The target was the phosphohistidine phosphatase SixA from Methylococcaceae.

Target sequence: MAKTLMLLRHGKSDWEVDADDFNRPLKKRGKKAAVRIGQWMRKQKLKPGLIVTSPAVRAQTTAERASEALGFAGAEIIRDQRLYEAELADFKAVLSDCPADIGRILLVGHNPGLETLLHYLVAGIEMPDDGKLLATATLAVLTMPSDWTELNEHCAKLVSITRASSLS

Starting nanobody, numbered sequentially along the chain: QVQLVETGGGLVQAGGSLRLSCAASGNSLNNVPVGWFRQAPGKQRELVAAIYRRGSTSYADSVKGRFTISRDNTKGSVYLQMNSLKPEDTAVYYCAALLRADPDRYRLYWGRGTQVTVSS

Here is the predicted structure of the unmutated complex.
């Protein structure tokens, strides 16, 4: 049974707040973008069975706002430190640690890690005109192998990439 | 309806040990991701240790080397061995298991918690 992986880059963060990287919050428009993505996912019937997020404030807030818009009120979001400044091996470990029979997972995290993962999983991705494959608050949807432990190079099929900014 | 039960809490002197146990009614915790969390008065609940589907583990920095999470596949239970306890480990300890709620979704199911008090 094919599985679905959804990758969400956090919303626009506020560089004007005096905070270290881990604690840097979302801008108001970044919070709104997260809501917009969640609403779109709901309309597309893309409700994940599990949400796993970097615990960095901007990623966690993105996950929370998207989950609320999807109809998940916060309680099903798993924070995983390995998604903060993640490398490919971290993503593989996180996915392999999820329940074996879960069908849909949303990962909320950061670049460059998310773009690295996307390029690893999907062959021949067409770059958008502006060169920003995963802009902030951008959702990639992938069809995955039936086993979360079988994460080989180019094992996935890209279904869609959706920017919050392109949604009405 | 799944219910998680923690046992093994209590009062212990600094430097002592306790072993917490987590079991689920009607379910085995074999191959189930399980976390131990704690909450001290006035503090946010924090993840202390986790054991994942394939048996790998993770720990908060504050407990590395002192706490060990493990699984007994025969009993379907998960344990937290807490050694070299410090007064700052005083908290209510909760287990949480990631279990199927319906055909499409997993949720965290929480126990009611067990008090651990470490006296100096």
């Amino acid at each position: 049974m094919a599985k679905t992986l959804m990758l969400l880059r956090h919303g626009k963060s506020d560089w004007e707040v005096d905070a270290d990287d881990f604690n840097r919050p979302l801008k108001k428009r970044g919070k709104k973008a997260a809501v917009r993505i969640g609403q779109w996912m709901r309309k597309q019937k893309l409700k994940p069975g599990l949400i796993v997020t970097s615990p960095a404030v901007r990623a966690q807030t993105t996950a929370e706002r998207a989950s609320e818009a999807l109809g998940f009120a916060g309680a099903e979001i798993i924070r995983d430190q390995r998604l903060y400044e993640a490398e490919l091996a971290d993503f593989k470990a996180v996915l392999s640690d999820c329940p074996a029979d879960i069908g849909r997972i949303l990962l909320v995290g950061h670049n460059p890690g998310l773009e690295t993962l996307l390029h690893y999983l999907v062959a021949g991705i067409e770059m958008p005109d502006d060169g920003k494959l995963l802009a902030t608050a951008t959702l990639a949807v992938l069809t995955m192998p039936s086993d979360w432990t079988e994460l080989n190079e180019h094992c996935a099929k890209l279904v869609s990439i959706t920017r919050a900014s392109s949604l009405s | 309806q799944v219910q998680l039960v923690e046992t093994g809490g209590g009062l212990v002197q600094a430097g002592g040990s306790l072993r917490l146990s987590c079991a689920a009614s009607g379910n085995s915790l074999n191959n189930v991701p399980v976390g131990w969390f704690r909450q001290a008065p006035g503090k946010q609940r924090e993840l202390v240790a986790a054991i994942y589907r394939r048996g790998s583990t993770s720990y908060a920095d504050s407990v590395k080397g002192r706490f060990t999470i493990s699984r007994d596949n025969t009993k379907g239970s998960v344990y937290l061995q807490m050694n070299s306890l410090k007064p700052e480990d005083t908290a209510v300890y909760y287990c949480a298991a990631l279990l199927r709620a319906d055909p499409d979704r997993y949720r965290l199911y929480w126990g009611r918690g067990t008090q651990v008090t470490v006296s100096s």

Nothing here rests on a binding measurement; all structures and effects were predicted.

The first variant carried L99G, and its predicted binding was, in a word, better, by a wide margin. Neither leucine nor glycine at this CDR3 position kept a steady contact with the target. Elsewhere, the binder's framework residues Phe37 and Arg45 gained packing and a backbone hydrogen bond, respectively, with target Arg79. Binder Arg53 gained a hydrogen bond to the backbone of target Asp97, while binder Leu98 left target Leu50. Glycine allows backbone angles that leucine resists, so it may have let the nanobody settle differently. This variant became the template, the design against which further changes were compared.

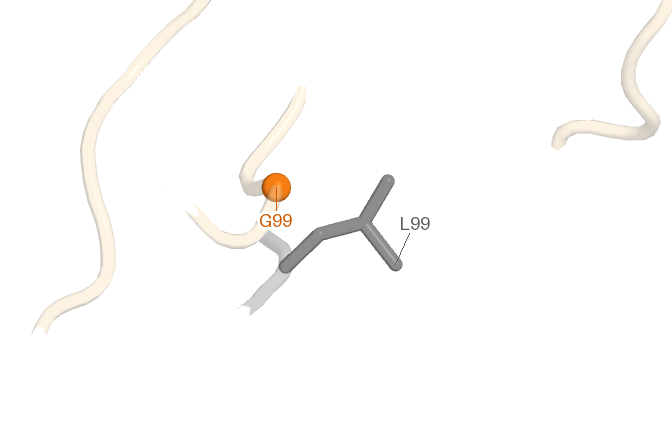
L99G, with no target residue near enough to draw; close-ups show the old side chain in gray, the new one in orange and target residues in blue. The close-ups each come from a single predicted structure, whose polar contacts are dashed; the text goes by what most predictions agree on, which may be fewer bonds.

When D104I was introduced in CDR3, the computed verdict for binding was impairment. The aspartate had only grazed target Gly49 and Ile102, and isoleucine added just a brush with target Lys47. Binder Leu98 regained target Leu50, but hydrogen bonds were lost from binder Arg45 to target Arg79 and from binder Arg53 and Arg54 to target Asp97. The hydrophobic side chain apparently found little to bury itself against and disturbed the fit elsewhere. It was dropped.

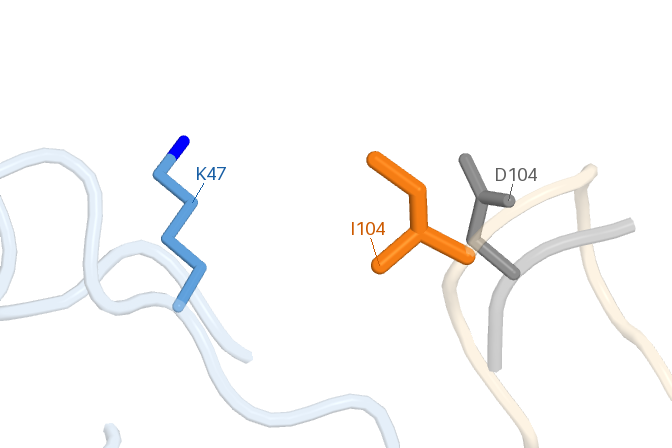
D104I, shown with target Lys47.

Next came R100K/D102S in CDR3, and predicted affinity improved. Lysine kept the salt bridge that arginine had made with target Asp101, and binder position 102 had no steady contact before or after. Removing a negative charge near an acidic part of the target may have helped, but the contacts did not explain the gain or divide it between the changes. Both entered the template.

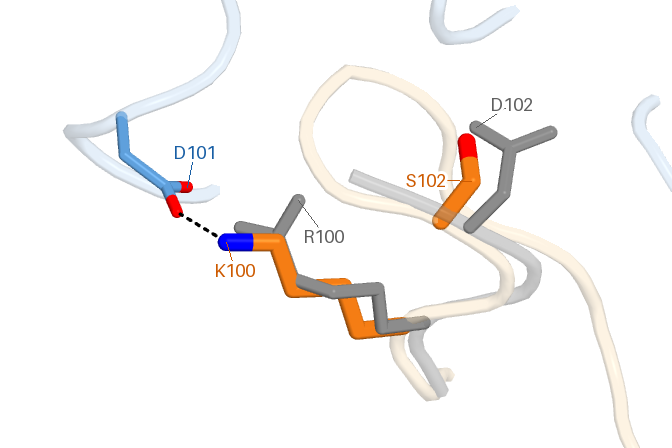
R100K/D102S, shown with target Asp101.

For R107L/L108F, the short summary of predicted binding was much worse. In the template's CDR3, Arg107 lay against target Ala75, while Leu108 made a backbone-to-backbone hydrogen bond with that alanine and packed against target Ile78. The variant could not be placed on the target with confidence. Losing a positive charge near target Glu76 or crowding Ile78 with a rigid ring could each have been responsible. Neither change was kept.

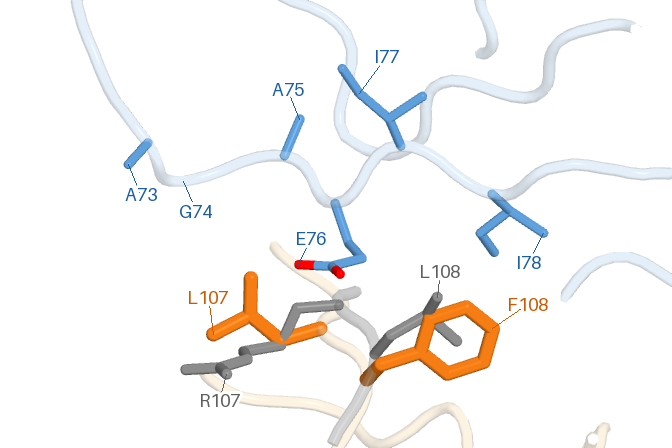
R107L/L108F, shown with the target stretch from Ala73 to Ile78.

With V32N in CDR1, the model's verdict was weaker binding. Neither side chain held a steady target contact. In neighboring CDR2, however, Arg54 exchanged its salt bridge with target Asp97 for a hydrogen bond to target Ser96. Trading a charge pair for a neutral partner may have accounted for the loss, and the template kept its valine.

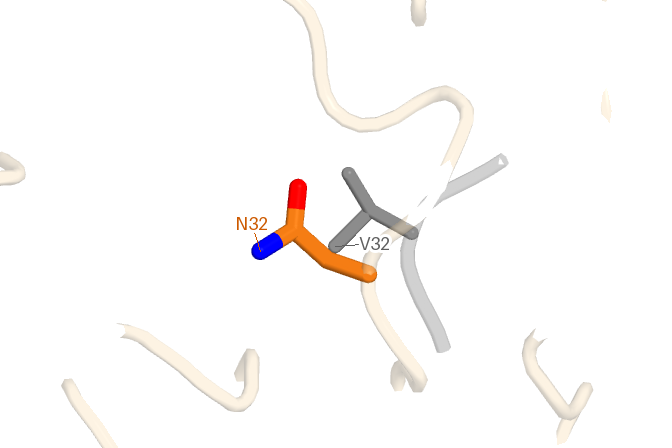
V32N, with no target residue close enough to be drawn.

R105H/Y106V followed in CDR3, and predicted affinity fell steeply. Binder Arg105 had formed a salt bridge with target Glu76. Binder Tyr106 had joined its backbone to that of target Gly49, rested against target Pro99, Asp101 and Ile102, and hydrogen-bonded to Asp101. No reliable complex emerged for the variant. Histidine is mostly uncharged, and valine lacks both the ring and the hydroxyl of tyrosine, so either change could have done the damage. The pair was discarded.

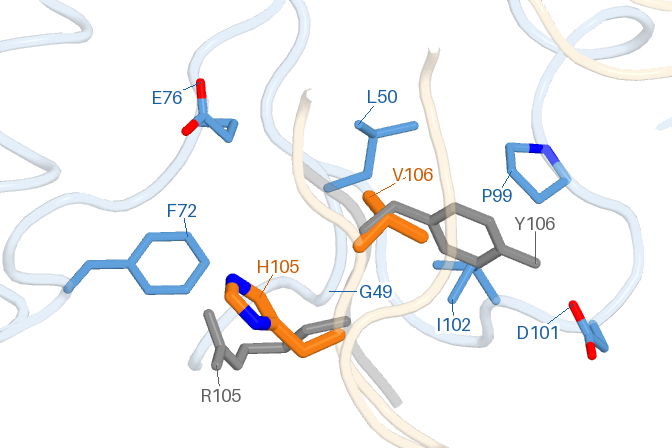
R105H/Y106V, shown with target residues including Gly49, Glu76, Pro99, Asp101 and Ile102.

Put in a word, the prediction for Y59Q/L108M was better. At CDR2 position 59, glutamine merely skimmed target Gln81, as tyrosine had. In CDR3, Met108 kept the packing against target Ile78 but lacked leucine's backbone hydrogen bond with target Ala75. The flexible, unbranched methionine may have fitted Ile78 more comfortably, although this variant alone could not assign the credit. Both changes joined the template.

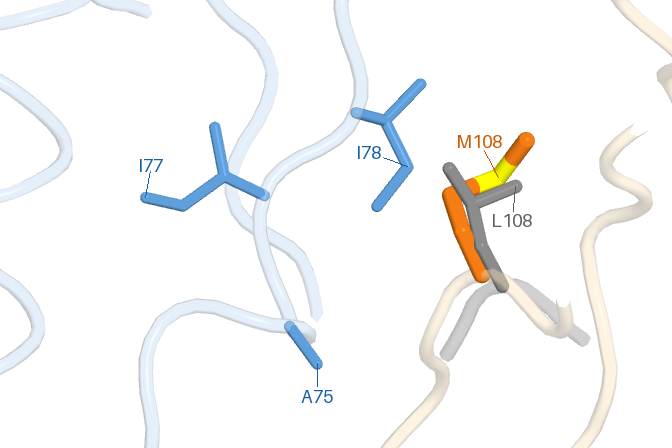
L108M, shown with target Ala75, Ile77 and Ile78.

Once Y52R/R53I was introduced in CDR2, the computed verdict was severe impairment. Binder Tyr52 had hydrogen-bonded to target Asp80 while packing against Asp80, Arg82 and Asp97. Binder Arg53 had hydrogen-bonded to the target backbone at Ser96, Asp97 and Cys98. The variant had no dependable binding position. Isoleucine's side chain cannot donate hydrogen bonds, and an arginine at 52 might have been repelled by target Arg82. The template stood.

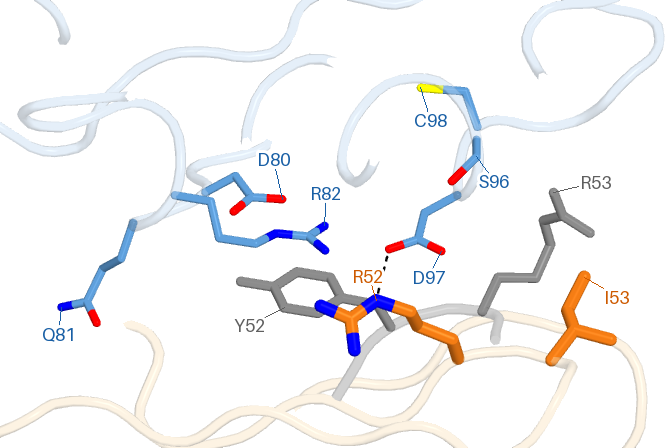
Y52R/R53I, shown with target Asp80 to Arg82 and Ser96 to Cys98.

The next entry was Y52F/L98M, for which predicted affinity dropped sharply. Binder Phe52 kept the ring's packing partners but lost the hydrogen bond to target Asp80. In CDR3, Met98 touched target Leu50, Ile78 and Pro99 just as leucine had. Binder Arg45 also lost its backbone hydrogen bond with target Arg79. The missing hydroxyl was the likelier cause, though a cost from methionine could not be excluded. Neither change went forward.

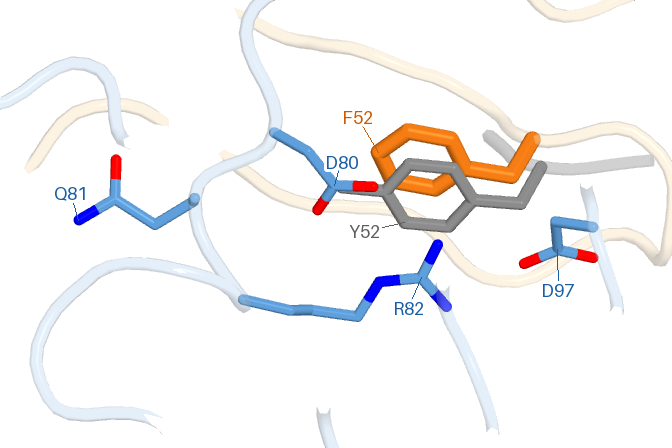
Y52F, shown with target Asp80, Gln81, Arg82 and Asp97.

Summed up briefly, Y52I/R53Y/S56Y was far worse in predicted binding. These CDR2 changes removed the tyrosine that bonded to target Asp80 and the arginine that held the target backbone. They also put a large ring where a serine had lightly touched target Arg82 and Asp97. The model found no convincing arrangement, perhaps through both lost hydrogen bonds and crowding, and the set was rejected.

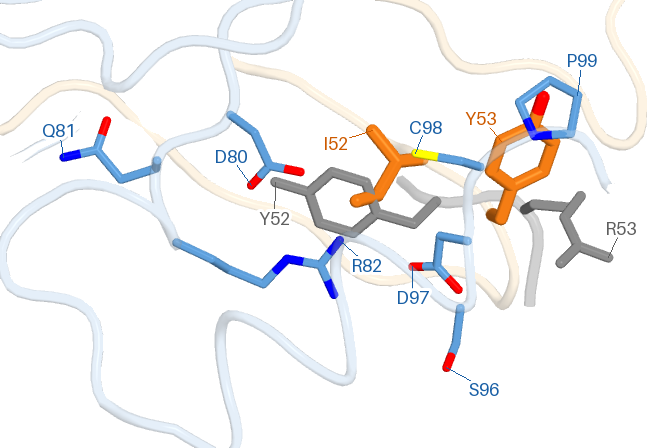
Y52I/R53Y, shown with target Asp80 to Arg82 and Ser96 to Pro99.

On introducing Y52G/R107T, the predicted verdict was a large loss of binding. Glycine left no side chain to fill the space among target Asp80, Arg82 and Asp97. Threonine was shorter than binder Arg107, which in this template packed against target Glu76, and lacked its complementary charge. No trustworthy complex resulted, and the two effects could not be separated. The template was unchanged.

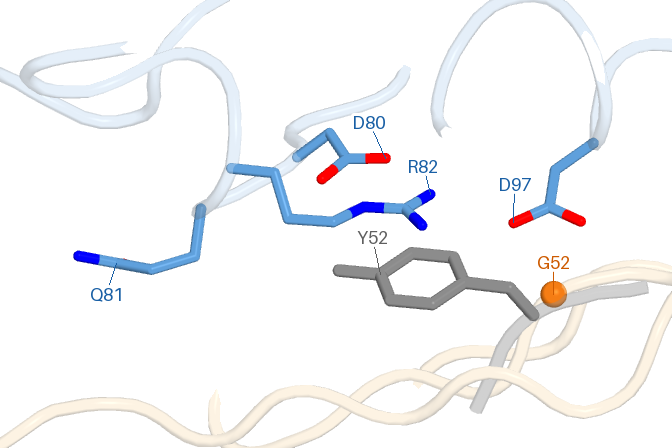
Y52G, shown with target Asp80, Gln81, Arg82 and Asp97.

P33L/Y52F was tried next, and computed affinity worsened greatly. In CDR1, proline's faint contact with target Asp97 gave way to leucine's faint contact with target Ile78. Binder Phe52 again lacked the bond to target Asp80, and this time lost target Arg82 too. Framework residues Phe37, Arg45 and Leu47 all let go of target Arg79. A second poor result with phenylalanine strengthened the case for the hydroxyl without isolating it. Both changes were dropped.

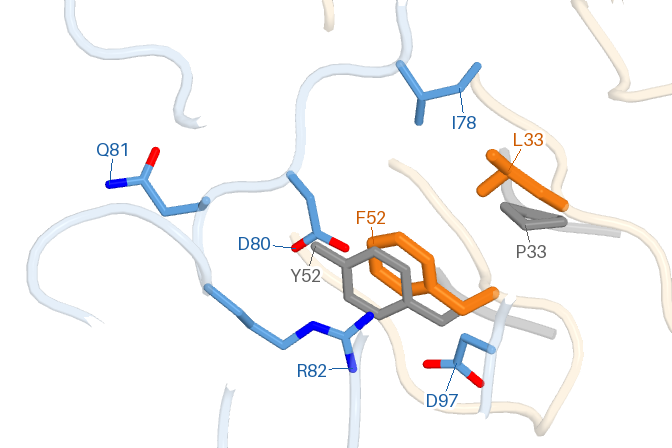
P33L/Y52F, shown with target residues including Ile78, Asp80, Arg82 and Asp97.

The reversion M108L was, in a word, worse for predicted binding. Leucine still packed against target Ile78 and even restored the backbone hydrogen bond with target Ala75. Because this change came alone, it showed that the model preferred methionine here, plausibly for its fit against Ile78. An added hydrogen bond did not guarantee a better interface, and Met108 stayed.

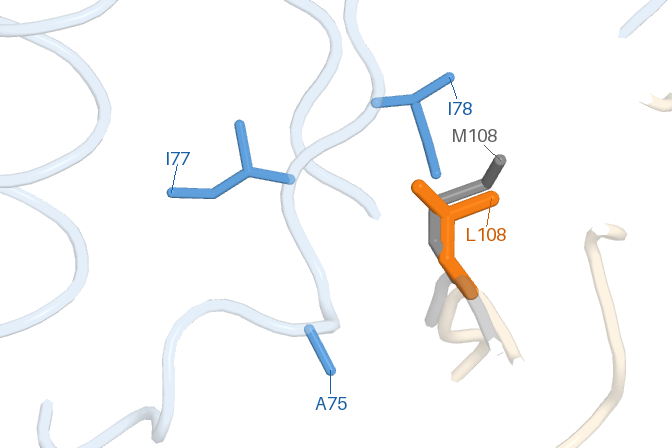
M108L, shown with target Ala75, Ile77 and Ile78.

With Y52A alone, the computed verdict was heavy impairment. Alanine offered neither a hydroxyl for target Asp80 nor a ring to lie against target Arg82 and Asp97, and the binder could no longer be confidently positioned. This isolated the importance of binder Tyr52, which remained in the template.

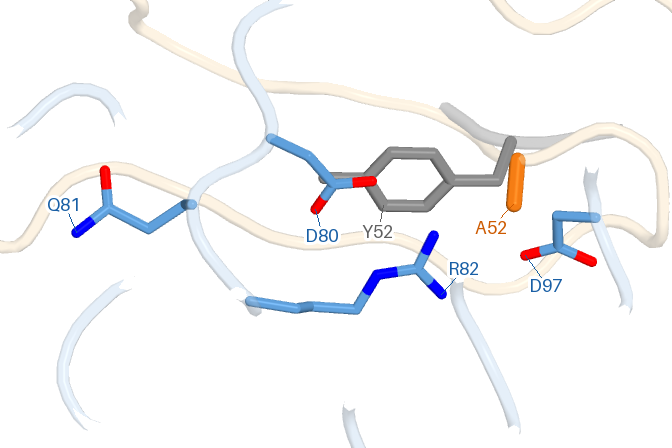
Y52A, shown with target Asp80, Gln81, Arg82 and Asp97.

Then came Y52W/S56N/S58K in CDR2, and predicted affinity declined steeply. The serines had made only glancing contacts, Ser56 with target Arg82 and Asp97, and Ser58 with target Gln81. No credible complex was obtained. Tryptophan is aromatic, but it is bulkier than tyrosine and holds its hydrogen-bond donor elsewhere, so it may have fitted poorly beside target Asp80. The other changes could also have contributed, and none was kept.

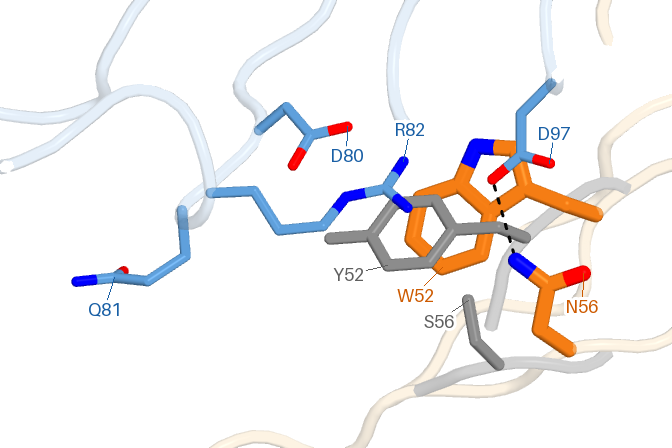
Y52W/S56N, shown with target Asp80, Gln81, Arg82 and Asp97.

In brief, R54N/D104L/Y106N was predicted to bind much less well. Binder Arg54 had packed against target Ser96 and Asp97, holding the latter through a salt bridge and a backbone hydrogen bond. Binder Asp104 had been peripheral, whereas Tyr106 had lain against target Pro99, Asp101 and Ile102. The variant's placement was uncertain. The asparagines supplied neither the charge nor the ring, which probably weakened CDR2 and CDR3 together. The template was retained.

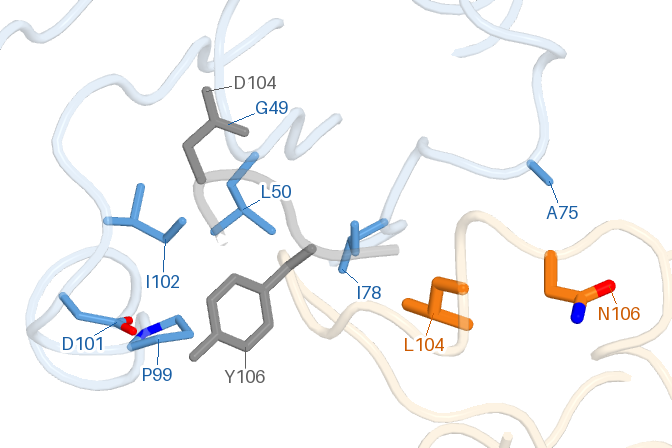
D104L/Y106N laid onto the template's pose, with target residues including Gly49, Pro99, Asp101 and Ile102.

When V32N/P33Q/Q59Y was introduced, the predicted verdict was improvement. Binder Asn32 made no steady contact, Gln33 brushed target Ile78 and Arg79 where proline had brushed Asp97, and the restored Tyr59 skimmed target Gln81. Framework Leu47 gained packing against target Asp80. V32N alone had hurt an earlier template, so its effect may have depended on its neighbors, or the other changes may have outweighed it. These light contacts did not settle the question. All three changes were carried forward.

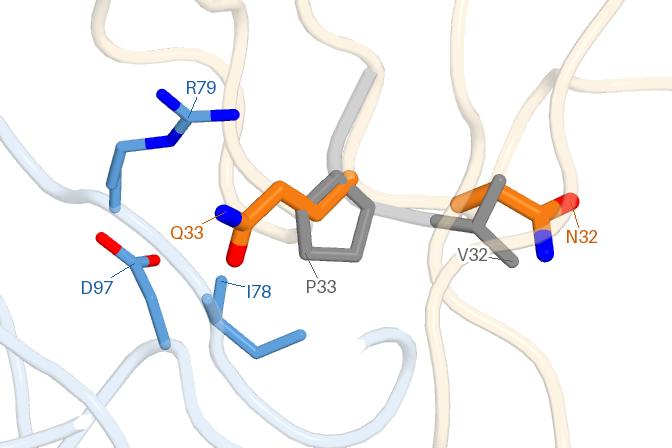
V32N/P33Q, shown with target Ile78, Arg79 and Asp97.

That variant was the best overall, with a confidently modelled interface and much better predicted binding than the start. It differed from the starting nanobody by V32N/P33Q/L99G/R100K/D102S/L108M.

Final sequence: QVQLVETGGGLVQAGGSLRLSCAASGNSLNNNQVGWFRQAPGKQRELVAAIYRRGSTSYADSVKGRFTISRDNTKGSVYLQMNSLKPEDTAVYYCAALGKASPDRYRMYWGRGTQVTVSS

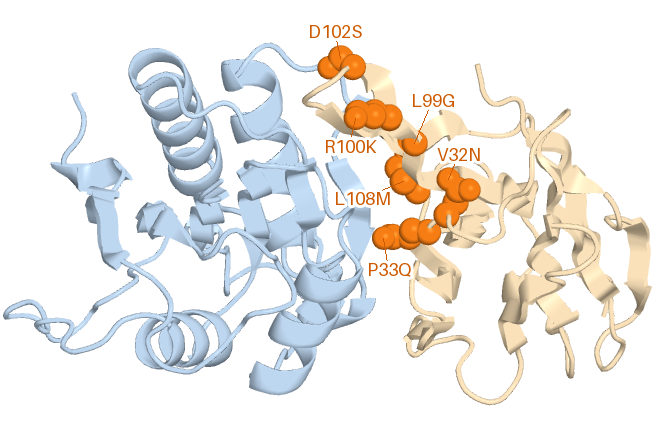
The final complex, with the target in pale blue, the binder in pale orange and side chains that differ from the start as orange spheres.

For this target, the predictions favored a tyrosine at binder position 52, with its ring among target Asp80, Arg82 and Asp97 and a hydrogen bond to Asp80. Every variant that replaced it fared far worse, though only alanine was tested alone. Beside it, Arg53 and Arg54 supplied long, positive hydrogen-bond donors for the target's Ser96 to Cys98 segment. In CDR3, the favored pattern was Tyr106 against target Pro99, Asp101 and Ile102, a positive residue at 100 for target Asp101, and arginines at 105 and 107 near target Gly49, Phe72 and Glu76. Support for these residues came from their contacts and from combined changes.

The favored hydrophobic contacts were binder Leu98 on target Leu50, Ile78 and Pro99, and methionine rather than leucine at 108 on target Ile78. Framework Phe37, Arg45 and Leu47 gathered around target Arg79, and glycine at binder position 99 brought a large predicted gain without a steady contact of its own. The predictions argued against replacing Tyr52 or Tyr106, stripping the interface arginines at 53, 54, 105 and 107, or placing a hydrophobic side chain at the peripheral position 104.